# Designing an antibody Fv against BamE

The target is BamE, an outer membrane protein assembly factor, from Candidatus Nitrohelix vancouverensis.

Target sequence: MCLALVLCLGLAACGTTGQKFDENLFGSIENGKTTQKEILDMFGPPYQKGLENGDFIWVYEYNKYNLLSGNVSKDLHISFDRDGIVKSHQFMSN

Starting Fv: VH: QVQLVQSGAEVKKPGASVKVSCKASGYSIDDFIAHWVRQAPGQGLEWMGEIYPEYGITNYNEKFNTRVTMTRDTSTSTVYMELSSLRSEDTAVYYCVLNLLGSSPPWIYYWGQGTTVTVSS VL: DIQLTQSPSFLSASVGDRVTITCSASTSVLSVEWYQQKPGKAPKLLIYTTSNLQSGVPSRFSGSGSGTEFTLTISSLQPEDFATYYCHQDIVGQFTFGQGTKLEIK

Predicted starting complex, target first:
Amino acid sequence: MCLALVLCLGLAACGTTGQKFDENLFGSIENGKTTQKEILDMFGPPYQKGLENGDFIWVYEYNKYNLLSGNVSKDLHISFDRDGIVKSHQFMSN
Amino acid sequence: QVQLVQSGAEVKKPGASVKVSCKASGYSIDDFIAHWVRQAPGQGLEWMGEIYPEYGITNYNEKFNTRVTMTRDTSTSTVYMELSSLRSEDTAVYYCVLNLLGSSPPWIYYWGQGTTVTVSS
Amino acid sequence: DIQLTQSPSFLSASVGDRVTITCSASTSVLSVEWYQQKPGKAPKLLIYTTSNLQSGVPSRFSGSGSGTEFTLTISSLQPEDFATYYCHQDIVGQFTFGQGTKLEIK
């Protein structure tokens, strides 16, 4: 590790987990209408697929770590009914 | 009833390339997220990469990133995996694994029958 | 990158035994799949999204777990259950399998 850090605090620990997604599109999601294919077209690949409270979900997650400017965290949870139609969605950010 | 049919077995020399196909009968390949998984003799399952229906987005396992290319052809409902600069350790059965979008239930993975690729001097 | 570690890697049991296989994830995941693979065959999906039994799979198979710990249970082992079992998770860019658990029937 080069320690220009002792001489400066300019060595920012930066990291990213998950994938960027366009949160401006979340307003286009219509519960009871929007399909899995449409969600994929809007946001790309989900970070995770699974179950949450008995519902089939896709999770979109983006986290960026920066010691100088602070952290960014964005999460979009989309639940689907058994036919792959959006049942509910929630967006959370810091 | 998703039925996936992969191309036939291949015998290759080191340094050659192989292109394996996987056809989804009765569905558009745009209805699937597609993965390729291989299994060397006596070994576990190893993910090689994935291709999404939108805009040709791919994610490759870093181990293969310089040697693998995944493509799709909507007109024939087929996904492809091409592996270049083959080595003897690439001898394996190669599987396509497809996740059908909009299925009921929505998280089912369908496996092709497998394609044996043998790399020998 | 996420790793799935199965325990045990090898198991020998008798017909009628209750068998439990565990899958530990290096970080929290929402769910796992369980596959059965017999020699010379493609893996067969048993359980999807942790606990949902795939159509045509005998009810003696069940799955449970959350976070970093997941289990596959066979309530009464049958001779046809001789196989290798894999857990699997699907995080984008990390379609990960456990190392496998080989189950032999005494």
């Amino acid at each position: 590790m080069c320690l220009a850090l002792v001489l400066c605090l300019g060595l920012a620990a930066c990291g990213t987990t998950g994938q960027k997604f366009d949160e401006n599109l979340f307003g286009s999601i219509e519960n009871g209408k929007t399909t899995q294919k449409e969600i994929l077209d809007m946001f790309g690949p989900p970070y995770q697929k699974g179950l949450e409270n008995g519902d089939f979900i896709w999770v979109y997650e983006y986290n960026k770590y920066n010691l100088l400017s602070g952290n960014v965290s964005k999460d979009l949870h989309i639940s689907f009914d058994r036919d792959g139609i959006v049942k509910s969605h929630q967006f959370m950010s810091n | 009833q998703v039925q996936l049919v992969q191309s036939g077995a291949e015998v290759k020399k080191p340094g050659a390339s192989v292109k394996v196909s996987c056809k989804a009968s009765g569905y558009s390949i745009d209805d699937f997220i597609a993965h390729w998984v291989r299994q060397a003799p006596g070994q576990g399952l190893e993910w090689m990469g994935e291709i999404y229906p939108e805009y040709g987005i791919t994610n490759y396992n870093e181990k293969f990133n310089t040697r693998v290319t995944m493509t799709r052809d909507t007109s024939t409902s087929t996904v492809y995996m091409e592996l270049s600069s083959l080595r003897s350790e690439d001898t394996a059965v190669y599987y396509c694994v497809l996740n059908l979008l909009g299925s009921s239930p929505p998280w089912i993975y369908y496996w092709g029958q497998g394609t044996t690729v043998t790399v020998s001097s | 990158d996420i790793q799935l570690t199965q325990s045990p890697s090898f198991l020998s049991a008798s017909v009628g035994d209750r068998v439990t296989i565990t899958c530990s994830a290096s970080t929290s995941v929402l769910s796992v799949e369980w596959y059965q693979q017999k020699p010379g065959k493609a893996p067969k999906l048993l359980i999807y999204t942790t606990s949902n039994l795939q159509s045509g799979v005998p009810s003696r198979f069940s799955g449970s777990g959350s976070g970093t710990e997941f289990t596959l249970t066979i309530s009464s082992l049958q001779p046809e259950d001789f196989a290798t079992y894999y857990c699997h998770q699907d995080i984008v860019g990390q379609f990960t399998f456990g190392q496998g658990t080989k189950l032999e029937i005494k």

The site on BamE includes the strand residues Y47 to L51, F56, W58 and V59. Around them lie Q36, K37 and L40 in a helix, and the loop residues Q19, G44, P45 and P46. Numbering is sequential along each chain, not by an antibody scheme. All structures and binding changes here are computed predictions, not measurements.

Each mutant is made from the baseline, the best design so far, and compared with it.

## 1. Heavy-chain I33P

Heavy-chain I33 lies in CDR-H1. Its contacts are unknown, because the starting Fv cannot be placed reliably on BamE. Once I33P is introduced, the binder is predicted to bind about as before. The placement remains uncertain, so there is no structural explanation, and the starting design stays the baseline.

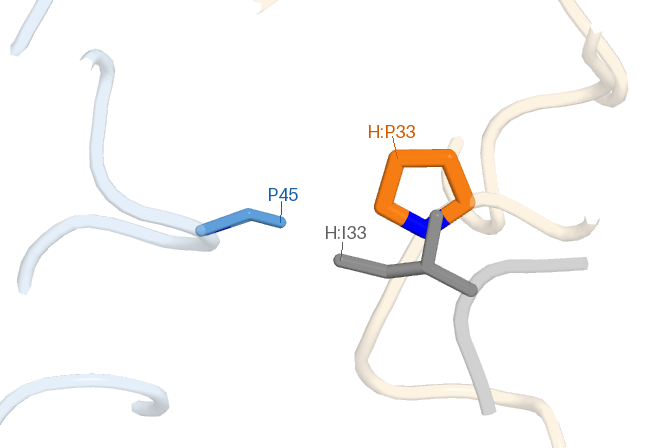
Heavy-chain I33P near target P45, with the old binder laid onto the new pose, the old side chain gray, the new one orange and the target blue. Only one of the repeated predictions is pictured each time, with dashes for its possible hydrogen bonds; the text goes by what most predictions agree on, which may be fewer bonds.

## 2. Heavy-chain G102E + P106Q

Both mutations fall in CDR-H3, where the old residues have no established contacts. For this mutant, the predicted strength of binding grows, and it becomes the baseline. The Fv now has a defined pose, with heavy-chain E102 against target K37, while heavy-chain Q106 finds no consistent partner. A glutamate may suit the nearby lysine, and replacing glycine and proline may reshape the loop, but the two effects cannot be separated.

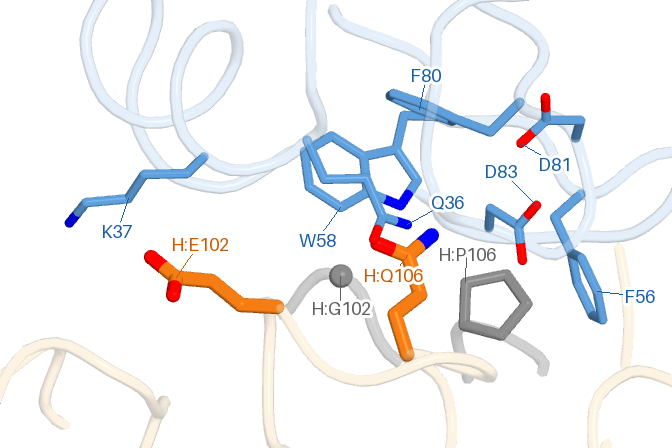
Heavy-chain G102E + P106Q, with target residues including Q36, K37, F56 and W58.

## 3. Heavy-chain W107E

Heavy-chain W107, in CDR-H3, rests against target K49, F56 and W58. W107E, when placed in the baseline, shifts predicted binding unfavorably and is dropped. The mutant has no dependable pose. A small, charged side chain is probably a poor substitute for a ring beside two target aromatics, even with a lysine nearby.

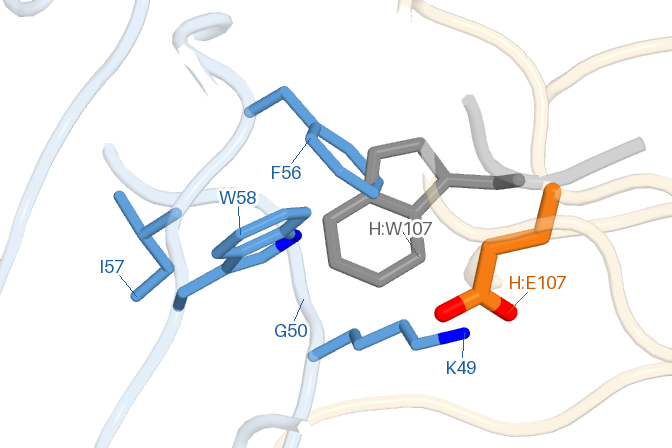
Heavy-chain W107E, with target K49, G50, F56, I57 and W58.

## 4. Heavy-chain W107Y

This mutation offers tyrosine to the same target residues, K49, F56 and W58. The mutant is predicted to engage BamE less strongly than the baseline does, so the tryptophan stays. The pose again becomes uncertain. An aromatic ring alone is apparently not enough, and the polar hydroxyl may be hard to accommodate.

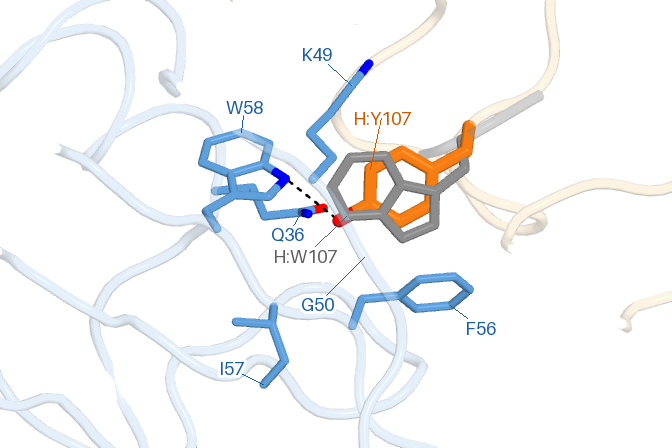
Heavy-chain W107Y, with target residues including K49, G50, F56 and W58.

## 5. Heavy-chain Y52N + light-chain T49E

Heavy-chain Y52 (CDR-H2) lies against target P45, and light-chain T49 (CDR-L2) against target G50, L51 and F56. With both mutations in place, the binder is predicted to underperform the baseline by a wide margin, and neither is kept. No reliable complex emerges. Both put more polar groups on nonpolar surfaces, so either could be responsible.

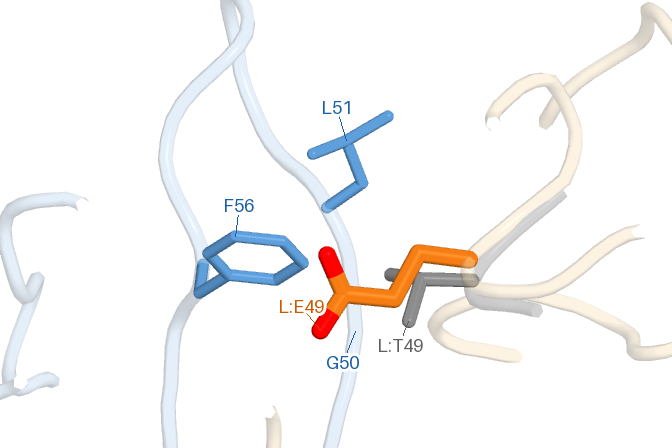
Light-chain T49E near target G50, L51 and F56, with the mutant laid onto the earlier design's pose.

## 6. Light-chain I91S

Light-chain I91, in CDR-L3, contacts target Y47 and Q48. Once I91S is introduced, the binder is expected to bind more loosely, and the baseline stands. The mutant cannot be placed with confidence. Serine probably lacks the nonpolar bulk to cover this stretch of strand.

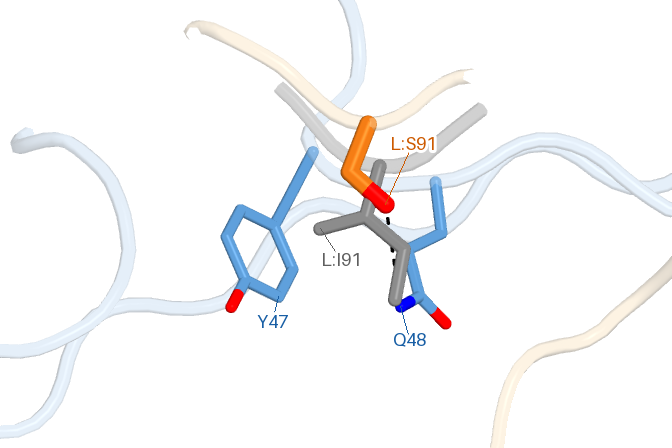
Light-chain I91S, with target Y47 and Q48.

## 7. Heavy-chain L101N + light-chain S31A

Heavy-chain L101 (CDR-H3) grazes target Q36, L40 and W58, while light-chain S31 (CDR-L1) hydrogen-bonds to the backbone of target K49. For this mutant, the predicted strength of binding shrinks sharply, and it is discarded. Its pose is unresolved. Alanine cannot make the serine's hydrogen bond and asparagine gives up the leucine's hydrophobic surface, so either loss may matter.

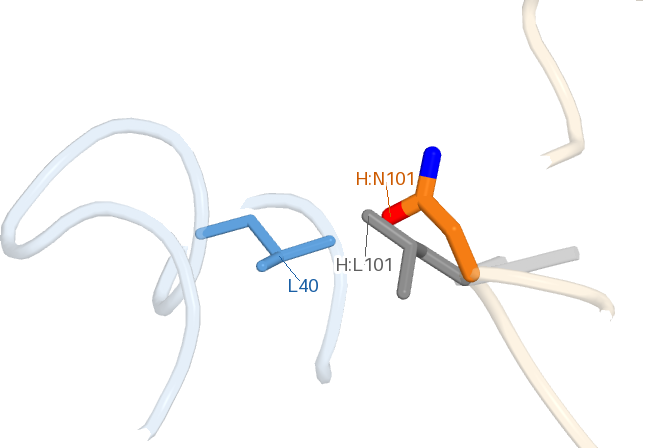
Heavy-chain L101N, with target L40.

## 8. Heavy-chain S103G + W107F

In CDR-H3, heavy-chain S103 only brushes target Q36, while heavy-chain W107 sits on target K49, F56 and W58. The pair, when placed in the baseline, gives a large favorable shift in predicted binding, and both mutations are carried forward.

Heavy-chain F107 lies against target K49, G50 and F56, and the backbone of heavy-chain G103 hydrogen-bonds to target Q36. The rest of the loop adjusts: heavy-chain E102 reaches target Q36 and W58, the heavy-chain Q106 backbone bonds to target K49, and heavy-chain P105 leaves target F56. A close approach of like charges, heavy-chain E54 and target D41, also disappears. A flexible glycine and a smaller nonpolar ring may together seat the loop better, though neither can be credited alone.

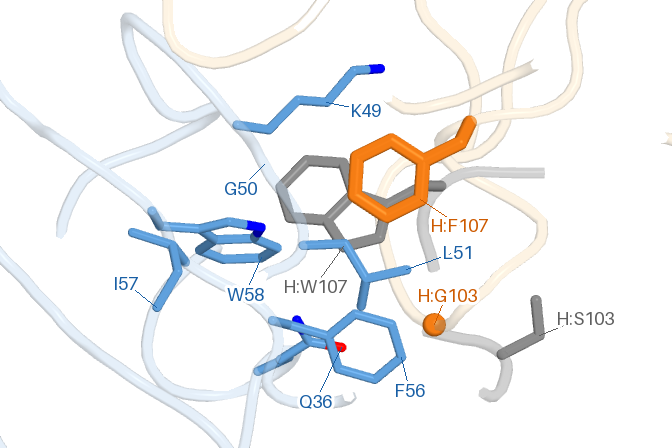
Heavy-chain S103G + W107F, with target residues including Q36, K49, G50, F56 and W58.

## 9. Light-chain I91F + V92I

In CDR-L3, light-chain I91 touches target Y47 and Q48. Light-chain V92 touches target Q19 and Y47 and shares a backbone-to-backbone hydrogen bond with the latter. The mutant is predicted to engage BamE far less strongly than the baseline does, and is set aside. It yields no trustworthy pose. Added bulk may crowd the paired backbones, but this mutant alone cannot show which position is responsible.

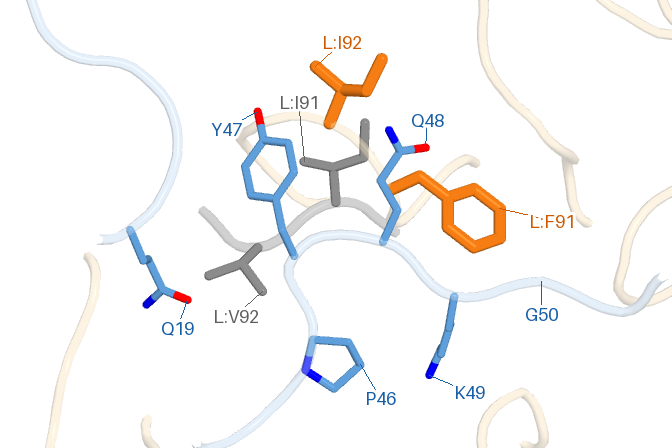
Light-chain I91F + V92I near target Q19, Y47 and Q48, with the mutant laid onto the earlier design's pose.

## 10. Heavy-chain E102Q + light-chain I91T

Heavy-chain E102 rests on target Q36 and W58, and light-chain I91 on target Y47 and Q48. With both mutations in place, the modelled binder appears to underperform the baseline, which is retained. Heavy-chain Q102 moves to target K37. Light-chain T91 keeps both partners and adds a hydrogen bond to target Q48, but the light-chain L30 backbone loses its bond to that residue. The new bond may merely replace an old one, leaving the lost charge or reduced nonpolar packing uncompensated.

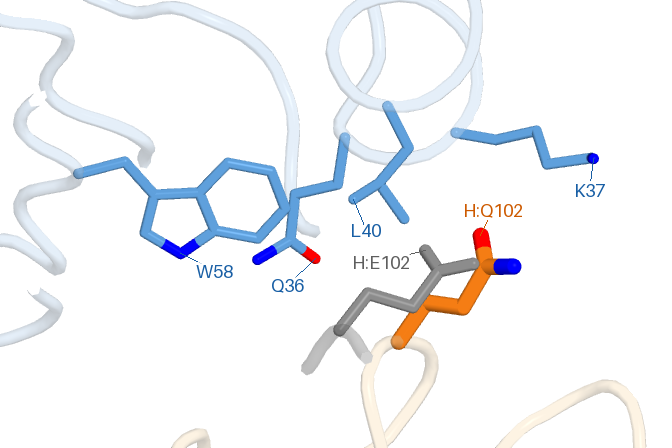
Heavy-chain E102Q, with target Q36, K37, L40 and W58.

## 11. Heavy-chain F107Y + light-chain S31K

Heavy-chain F107 contacts target K49, G50 and F56, and light-chain S31 now only skims target K49. Once the pair is introduced, the binder is predicted to bind much more loosely, so neither mutation is kept. Heavy-chain Y107 retains the ring contacts and hydrogen-bonds to the target G50 backbone, while light-chain K31 makes slight contact with target K49 and G50. Target K49 loses its contacts through packing with heavy-chain Q106 and hydrogen bonding with heavy-chain Y109. The hydroxyl may disturb CDR-H3, or the new lysine may repel the target's.

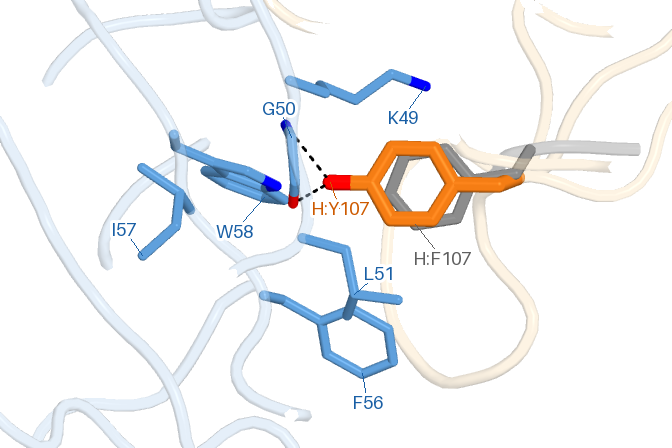
Heavy-chain F107Y, with target residues including K49, G50, F56 and W58.

## 12. Light-chain V92I

Light-chain V92, which touches target Q19 and Y47, now changes on its own. For V92I, the computed strength of binding grows, and the mutant becomes the baseline. Isoleucine keeps the same partners and the backbone bond with target Y47, so the contacts do not explain the gain, although the extra carbon may fill space better. The result points to light-chain I91F as the likely problem in mutant 9.

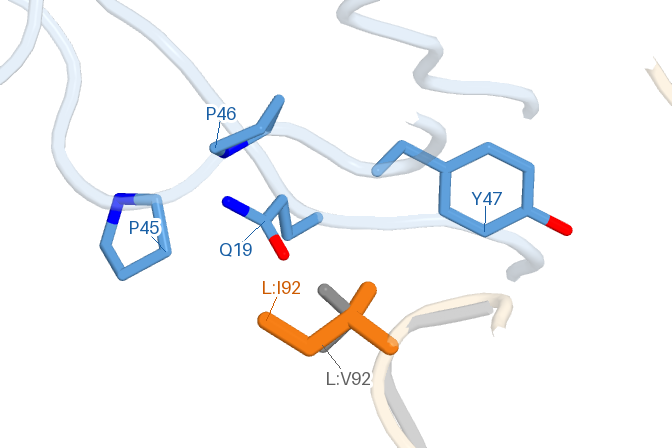
Light-chain V92I, with target Q19, P45, P46 and Y47.

## 13. Heavy-chain F107Y + light-chain N52H

Heavy-chain F107 now covers target K49, G50, L51 and F56, and light-chain N52 (CDR-L2) just reaches target L51. The pair, when placed in the baseline, causes a large unfavorable shift in predicted binding and is dropped. Light-chain H52 sits more fully on target L51, heavy-chain Y107 again bonds to the target G50 backbone, and other CDR-H3 contacts rearrange. These contacts do not account for the loss. Tyrosine at heavy-chain 107 is the common suspect in mutants 4, 11 and 13, though only mutant 4 isolates it.

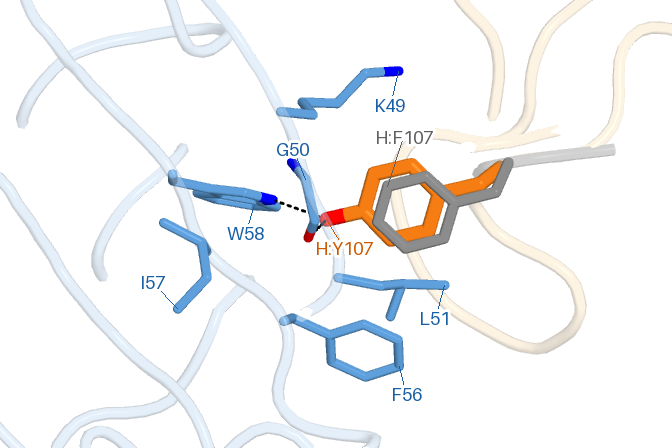
Heavy-chain F107Y, with target residues including K49, G50, L51 and F56.

## 14. Light-chain L30H

Light-chain L30, in CDR-L1, lies against target Q48 and K49, with its backbone hydrogen-bonded to the former. The L30H mutant is predicted to engage BamE far less strongly than the baseline does, so leucine stays. Histidine keeps the interactions with target Q48 but trades target K49 for V59. Across the interface, heavy-chain E102 and G103 lose their hold on target Q36. The polar ring may shift the whole Fv enough to loosen CDR-H3.

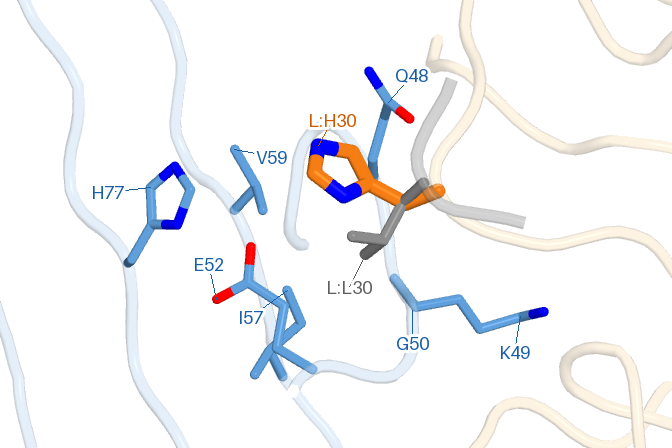
Light-chain L30H, with target residues including Q48, K49 and V59.

## 15. Heavy-chain Y52M + light-chain I92F

Heavy-chain Y52 contacts target P45, and light-chain I92 contacts target Q19 and Y47. With both mutations in place, the binder is predicted to fall well short of the baseline, and neither is kept. Both new residues retain these partners, and light-chain F92 also reaches target P45, which heavy-chain Y55 no longer touches. Crowding around the proline and loss of the tyrosine ring against it are both plausible causes.

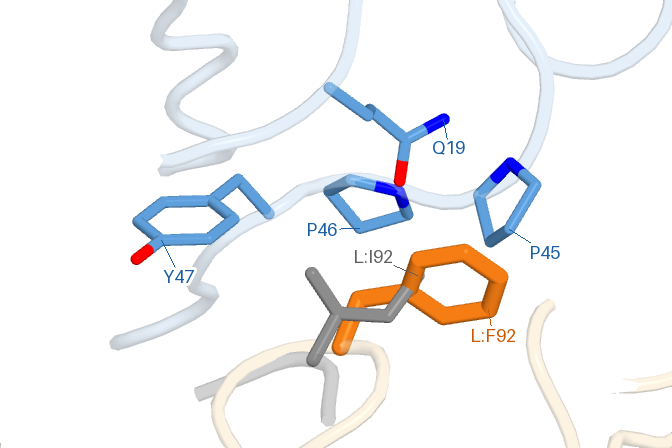
Light-chain I92F, with target Q19, P45, P46 and Y47.

## 16. Heavy-chain I33S

Heavy-chain I33 has no consistent contact with BamE in the baseline. Once I33S is introduced, the binder is predicted to bind more tightly, and this becomes the baseline. Serine has no steady partner either. Elsewhere, heavy-chain N99 gains a hydrogen bond to target K49, heavy-chain Q106 meets target W58 and light-chain I92 meets target P45, while a salt bridge between heavy-chain E54 and target K37 is lost. The benefit is probably indirect, with a smaller side chain letting neighboring loops settle.

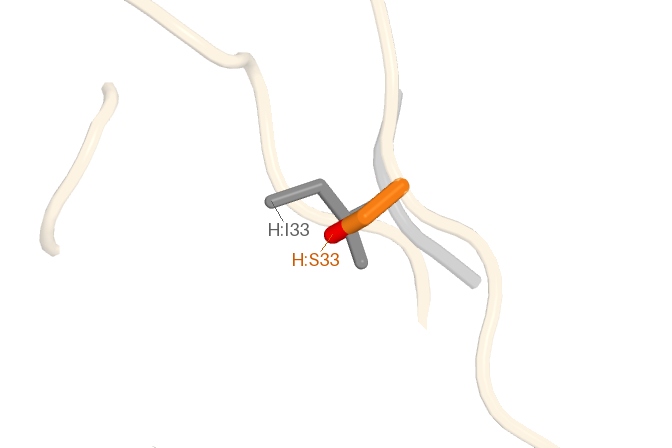
Heavy-chain I33S, with no target residue close enough to be drawn.

## 17. Heavy-chain I108T

Heavy-chain I108 is in CDR-H3 but makes no lasting target contact. For I108T, the predicted strength of binding persists at about the same level, and the baseline is unchanged. Threonine also stays off the target, which likely explains the tolerance.

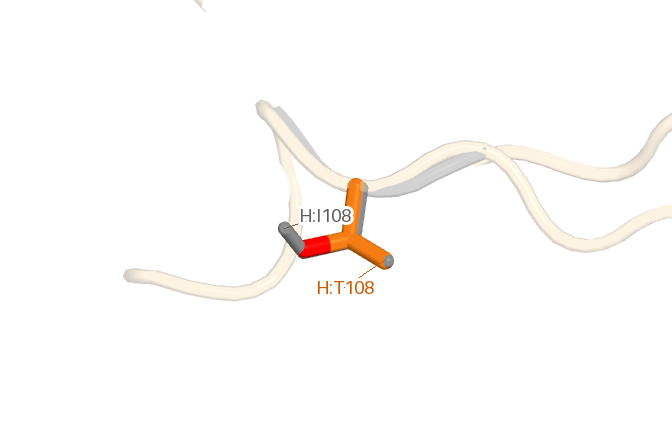
Heavy-chain I108T, with no target residue close enough to be drawn.

## The resulting design

The best design is mutant 16, which is predicted to bind far better than the start and has a confidently modelled interface. It carries heavy-chain I33S + G102E + S103G + P106Q + W107F and light-chain V92I.

Final Fv: VH: QVQLVQSGAEVKKPGASVKVSCKASGYSIDDFSAHWVRQAPGQGLEWMGEIYPEYGITNYNEKFNTRVTMTRDTSTSTVYMELSSLRSEDTAVYYCVLNLLEGSPQFIYYWGQGTTVTVSS VL: DIQLTQSPSFLSASVGDRVTITCSASTSVLSVEWYQQKPGKAPKLLIYTTSNLQSGVPSRFSGSGSGTEFTLTISSLQPEDFATYYCHQDIIGQFTFGQGTKLEIK

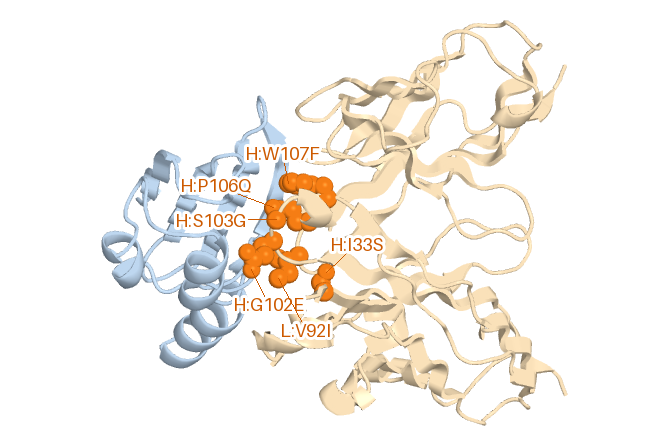
The whole final complex, with the target pale blue, the binder pale orange and side chains that differ from the start as orange spheres.

## What BamE wants from a binder

The predictions favor a nonpolar ring at heavy-chain 107, where phenylalanine covers target K49, G50, L51 and F56. Target K49 also takes polar partners: a salt bridge with light-chain D90 and hydrogen bonds with heavy-chain N99 and the heavy-chain Q106 backbone.

Along target Y47 to K49, they favor branched aliphatic side chains at light-chain L30, I91 and I92, supported by backbone hydrogen bonds. Heavy-chain Y52, Y55 and I57 cover target P45, and light-chain T49 meets target L51. Against the helix, the favored design has heavy-chain E102 and G103, and away from direct contact, serine is preferred to isoleucine at heavy-chain 33.

The predictions argue against glutamate or tyrosine at heavy-chain 107, histidine at light-chain 30, and serine or probably phenylalanine at light-chain 91. Replacing heavy-chain Y52 or putting phenylalanine at light-chain 92 also looks risky, though only in paired mutations. On this surface, an added hydrogen bond is no assurance of better predicted binding, and preserving the nonpolar fit appears the safer choice.